Side-chain replacements in a minibinder against CyaY

The target was the bacterial iron donor protein CyaY.

Target sequence: MEAESQYFARAKEAFTRIEAAFDQIDVDVVDCERTTSDVITMLFLNGVKCVVNTQRPTQQIWVASNAQAWHFAWDESASKWLDPRREGSELFDTLTRIVVTNASLELEF

Starting binder sequence: SRMKRELAGVNSDAIIREIKRLIRKGYSLEEIIEKVRAILARIYGLSEKEVEENRPTLDDYIEAQYIIALAEMQ

All structures and binding changes described here were computed predictions, and none was checked by experiment.

The first variant made the replacement A71L in the binder's fourth helix, where alanine rested against target V39. Predicted affinity fell sharply. No reliable binding arrangement emerged, so the cause was uncertain, though leucine may have been too bulky for the site.

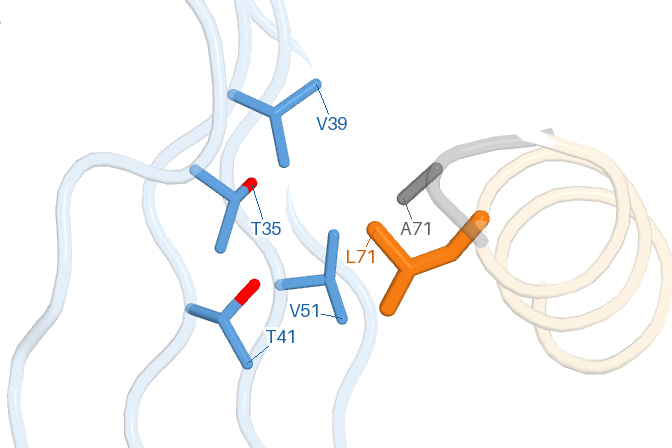
A71L is shown with the old side chain in gray, the new one in orange, and target T35, V39, T41 and V51 in blue. The close-ups each come from a single predicted structure, whose polar contacts are dashed; the discussion ignores those that don't recur across predictions.

On the same helix, A64E+I67S replaced an alanine touching target A67 and Q68 and an isoleucine touching target W62, V63, A64 and A69. The variant was predicted to bind far more weakly and could not be placed with confidence. Burying polar groups was probably costly, but neither replacement could be blamed alone.

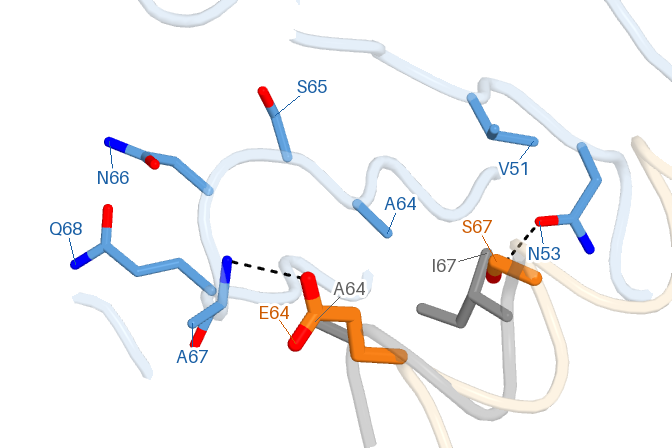
I67S and A64E appear beside target V51, N53 and A64 through Q68.

D60M+A64W+Q74S changed binder A64 along with the terminal Q74, which only grazed the target, and D60. That aspartate, in the fourth helix, touched target Q68, hydrogen-bonded to the A69 backbone and formed a salt bridge with R86. The combination was predicted to destabilize the complex greatly. Methionine made neither polar bond, tryptophan lay along target A64 through A67, and binder Y61 and E63 each lost packing. Missing bonds and crowding may both have contributed.

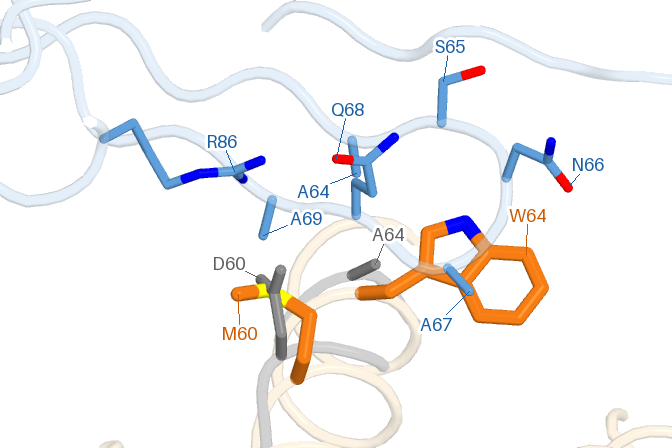
A64W and D60M are drawn with target A64 through A69 and R86.

D60I+A64L again replaced the partner of target R86 and the alanine beside target A67 and Q68. It was far inferior by the score. The model gave no dependable complex, leaving lost charge and added bulk as plausible but unproven causes.

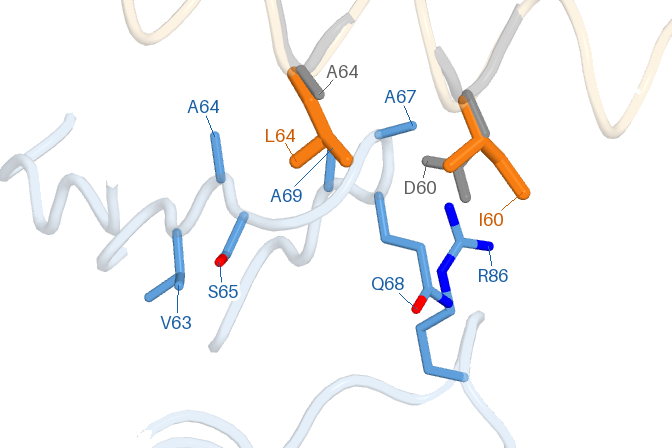
D60I+A64L is laid onto the earlier design's pose, near target A67, Q68, A69 and R86.

I67V shortened the binder side chain seated on target W62, V63, A64 and A69. Predicted affinity fell. Valine reached only W62 and A64, while binder D60 lost its contact with target Q68 and its backbone hydrogen bond. Isoleucine's extra carbon apparently helped seat the helix on these strands.

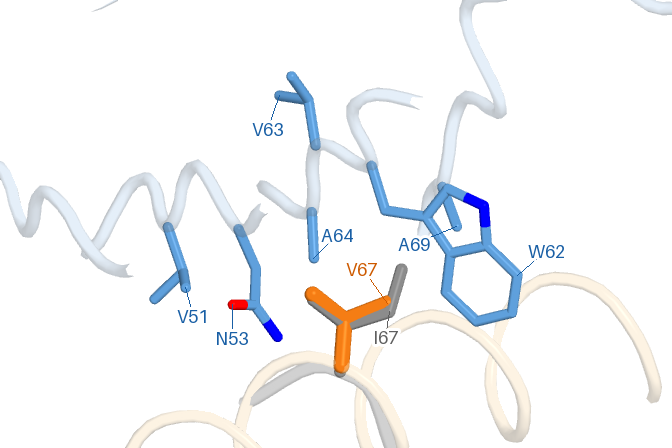
I67V faces target W62, V63, A64 and A69.

Y61F+A64M altered two binder residues that met target A67, the alanine also touching Q68. This was expected to be a much weaker binder. Phenylalanine hardly reached target A67, methionine contacted target A64, S65 and A67, and binder D60 lost its hold on Q68 and the A69 backbone. Together with earlier variants, this suggested that binder position 64 had little spare room, although it was never changed alone.

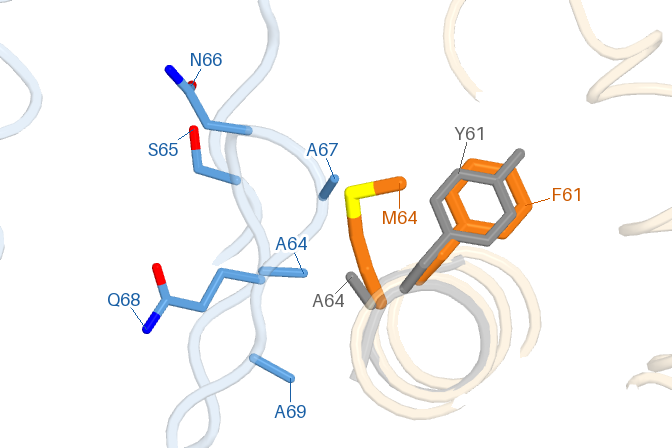
A64M and Y61F are shown against target A64 through A69.

A71G+E72K removed the methyl group resting on target V39 and reversed the charge paired with target K49. Predicted affinity dropped steeply. Glycine made scant contact, and the new lysine sat close to the positive K49, so lost packing and repulsion were both likely penalties.

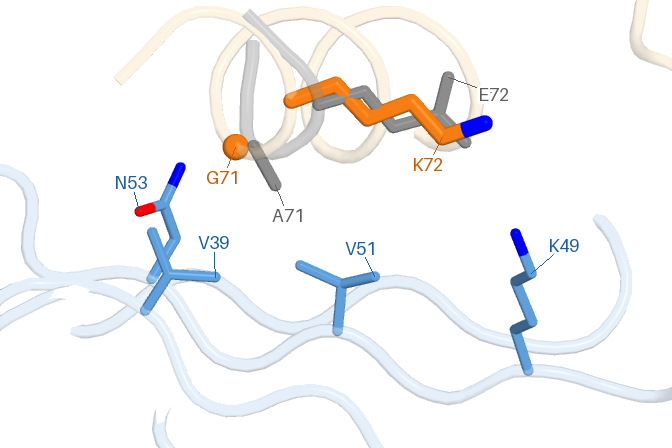
A71G and E72K appear with target V39, K49, V51 and N53.

D60E lengthened the acidic side chain that engaged target Q68, the A69 backbone and R86. The variant was predicted to bind more tightly and replaced the starting design as the baseline. Glutamate kept the same interactions, so the contacts did not explain the gain; its longer reach may have eased their geometry.

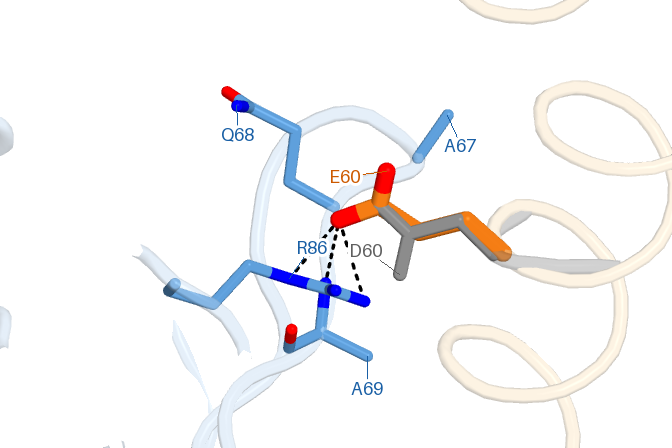
D60E is drawn beside target A67, Q68, A69 and R86.

A8L+A71F enlarged a first-helix alanine that skimmed target N66 and A67, and the alanine on target V39. The pair was far inferior to the baseline by the score. Leucine settled against N66 and A67, and phenylalanine covered target T35, V39, T41 and V51. However, binder E63 lost its packing on target A69 and H71, and binder I67 traded target V63 for V51. The added bulk may have made local contacts at the expense of the helix's overall fit.

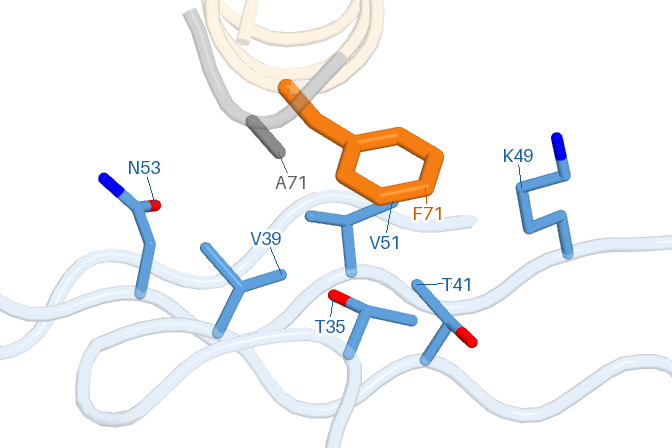
A71F is shown among target T35, V39, T41 and V51.

S12R+I68F replaced a second-helix serine with no lasting target contact and a fourth-helix isoleucine that, in this baseline, only brushed target V51 and A64. Predicted affinity rose, and both replacements were carried forward. Phenylalanine lay against target K49, V51, A64 and S65, while arginine just reached N66. Binder Q65 gained a hydrogen bond to the target N66 backbone, and binder L70 and E60 gained packing on target W62 and R86, respectively, although the salt bridge from binder E72 disappeared. The ring probably filled an underused surface, but its contribution was not isolated.

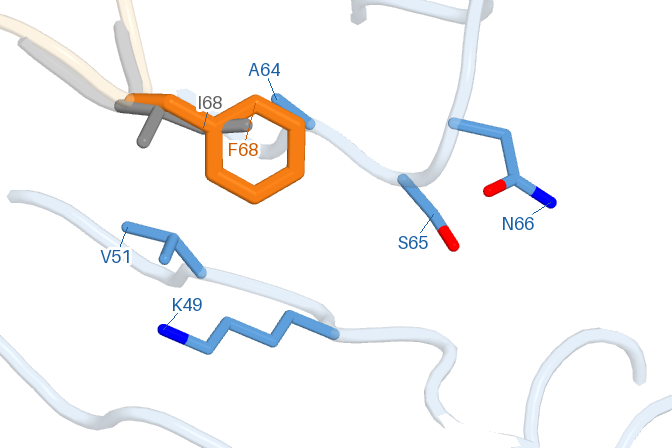
I68F faces target K49, V51, A64, S65 and N66.

Y61I exchanged the tyrosine lying on target A67 for a branched aliphatic residue. It was predicted to bind more weakly. Isoleucine scarcely met A67, and binder Q65 lost its hydrogen bond, suggesting that tyrosine's reach helped hold this target loop.

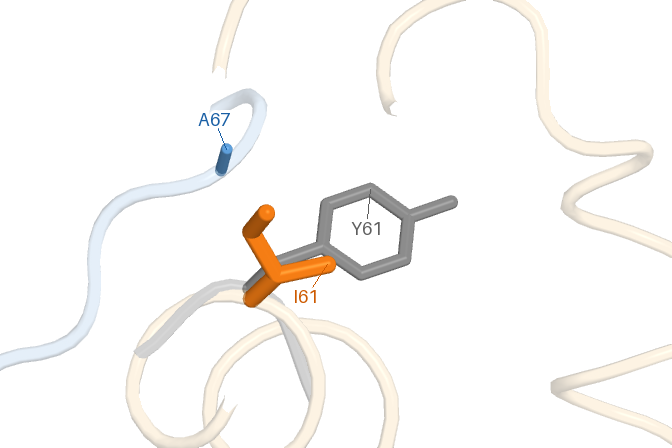
Y61I is drawn with target A67.

Q65Y+Y66D+A71S changed the binder residues contacting, respectively, the target's N66 backbone, W62, and the V39 and V51 pair. Predicted affinity fell a long way. The binder shifted, and although the new tyrosine touched target A67, neither aspartate nor serine held a contact. Polar groups probably suited those hydrophobic surfaces poorly.

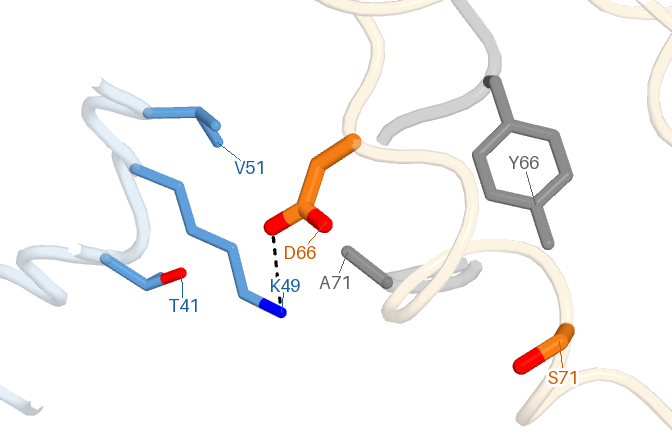
A71S and Y66D appear with target T41, K49 and V51, with the old binder laid onto the new pose.

E60D+E63F+Y66F shortened the glutamate at target Q68 and R86, removed the hydroxyl from the tyrosine on target W62, and replaced binder E63. That residue touched target A69, hydrogen-bonded to H71 and formed salt bridges with R85 and R86. The set was predicted to destabilize the complex severely. Binder F63 contacted target W62, A69 and H71 but could not pair with the arginines, D60 kept its salt bridge but no longer packed against R86, and F66 stayed on W62. Lost charge pairing and the reversal of D60E probably both mattered.

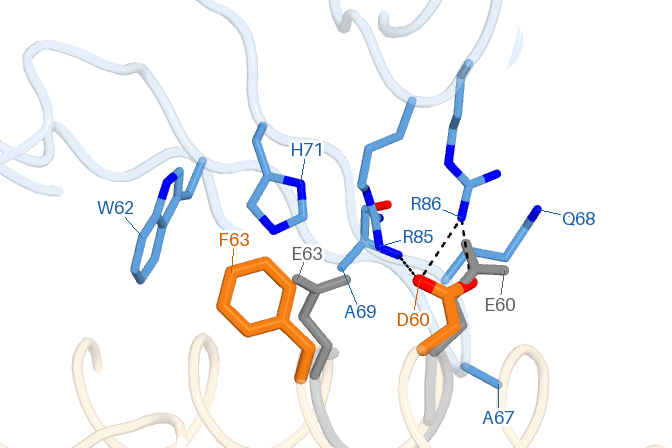
E60D and E63F are shown near target W62, A69, H71, R85 and R86.

E60I+Y66F+F68Y replaced the glutamate bonded to target A69 and R86, the tyrosine on target W62, and the phenylalanine over target K49, V51, A64 and S65. The result was expected to be a weaker binder. Isoleucine preserved packing without the polar bonds, and binder F66 still met W62. Binder Y68 added hydrogen bonds to the target backbone at K49 and N66, which apparently did not offset the losses.

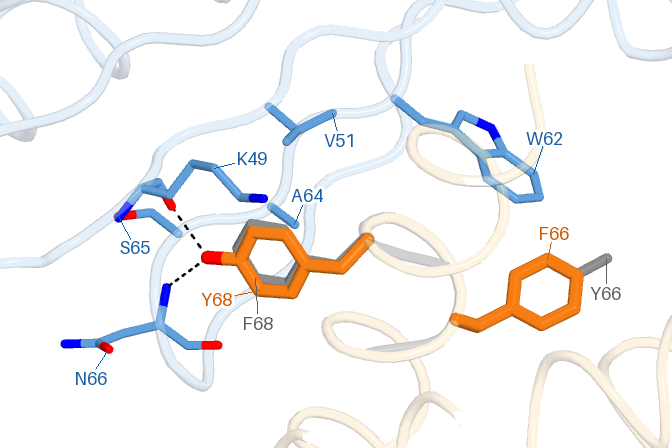
F68Y and Y66F are drawn with target K49, V51, W62 and N66.

P56A+Q65M changed a fourth-helix proline without a stable target contact and the glutamine bonded to the target N66 backbone. Predicted affinity was essentially unchanged, and the baseline stayed. Methionine only grazed N66 and binder E63 lost contact with target A69 and H71, but binder R12 picked up a bond to the N66 backbone, perhaps compensating.

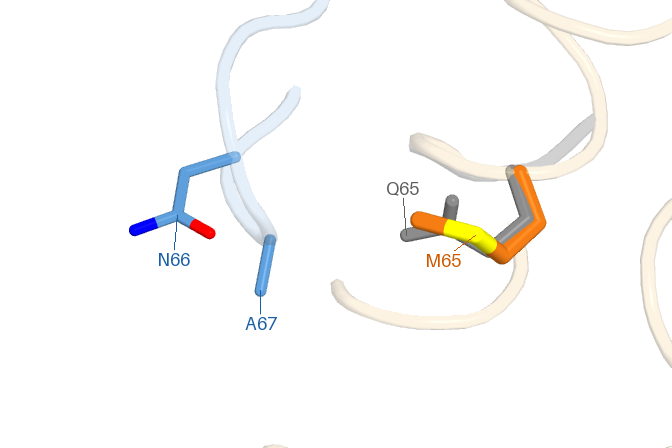
Q65M appears beside target N66 and A67.

A38P+I62T altered residues in the binder's third and fourth helices, neither in regular contact with the target. The variant was predicted to bind much more weakly, and its placement was unreliable. Proline disrupts helices and threonine offers less hydrophobic packing than isoleucine, so the binder's own fold may have suffered.

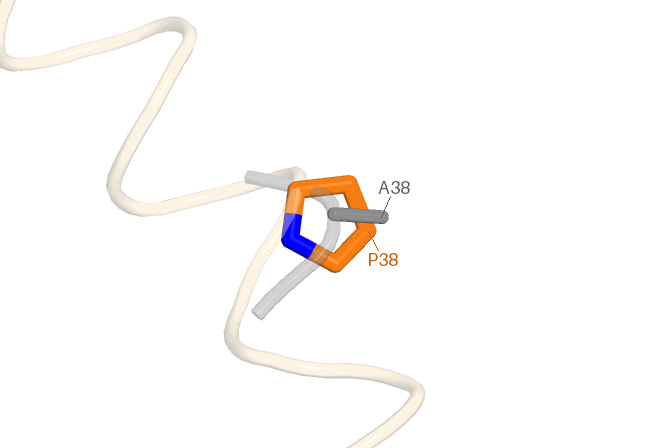
A38P is shown with no target residue near enough to draw.

R5E+I32T+Y44L changed one residue in the binder's first helix and two in its third, all without persistent target contacts. It was superior by the score and became the baseline. The new residues did not engage the target either, and binder E63 lost its hydrogen bond to target H71. The contacts left the gain unexplained, though an effect on helix packing or overall charge was possible.

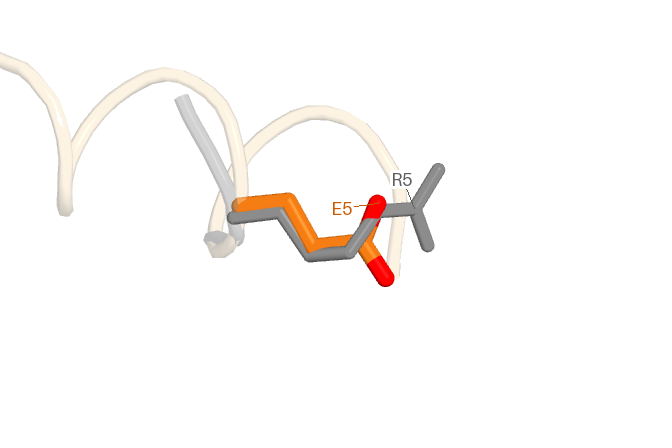
R5E is shown without target residues, none being close enough.

R12K replaced the arginine that, in this baseline, leaned on target N66 and hydrogen-bonded to it. Predicted affinity held about level, and arginine was retained. Lysine made only glancing contact with N66, suggesting that this interaction contributed little.

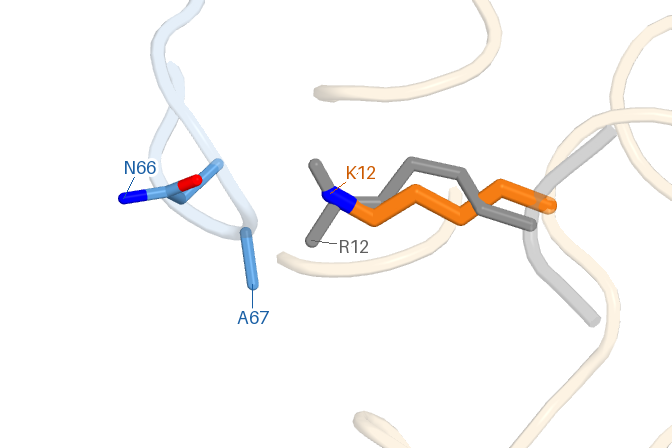
R12K is drawn near target N66 and A67.

E60S+F68E replaced the glutamate engaging target Q68, A69 and R86 and the ring covering target K49, V51, A64 and S65. A far weaker binder was predicted. Serine bonded to the target A67 backbone and the new glutamate paired with K49, but the ring's packing and the salt bridges to R86 vanished, as did contacts from binder Y61 and Q65. The new polar bonds seemed a poor exchange.

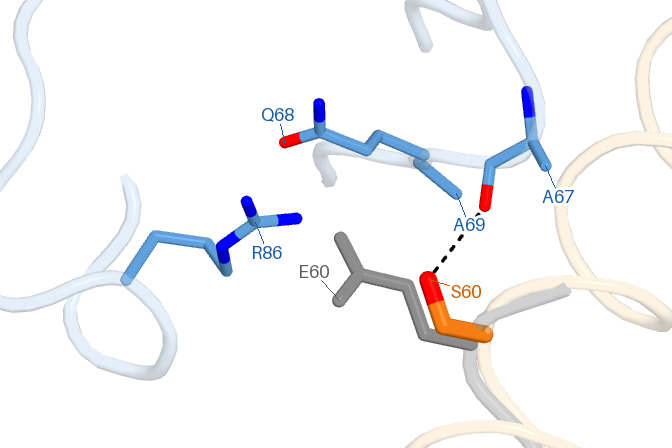
E60S appears with target A67, Q68, A69 and R86.

The best design overall carried R5E+S12R+I32T+Y44L+D60E+I68F. It was predicted to bind far more tightly than the starting design, with a confidently modelled interface.

Final binder sequence: SRMKEELAGVNRDAIIREIKRLIRKGYSLEETIEKVRAILARILGLSEKEVEENRPTLDEYIEAQYIFALAEMQ

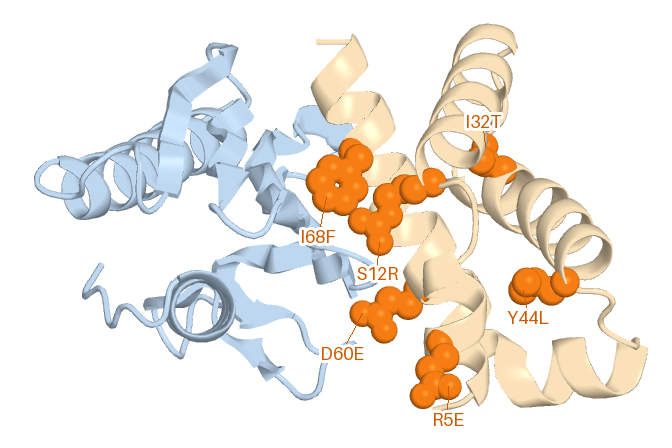
The final complex is shown with the target in pale blue, the binder in pale orange, and side chains that differ from the start as orange spheres.

The predictions favored an interface carried by the binder's fourth helix, acidic at one end and hydrophobic farther along. Binder E60 and E63 paired with target R86, with E63 also reaching R85 and E60 bonding to the A69 backbone. Binder Y61 rested on target A67, binder Y66, I67 and L70 gathered around target W62, and binder F68 covered the patch around target V51. Alanine was preferred at binder positions 64 and 71, though the evidence at 64 came only from combined replacements. Binder positions 12 and 65 appeared more tolerant. The predictions disfavored variants that removed the acids at 60 or 63, enlarged those alanines, shortened I67, made the hydrophobic face polar, put a positive charge beside target K49, or introduced proline into the third helix.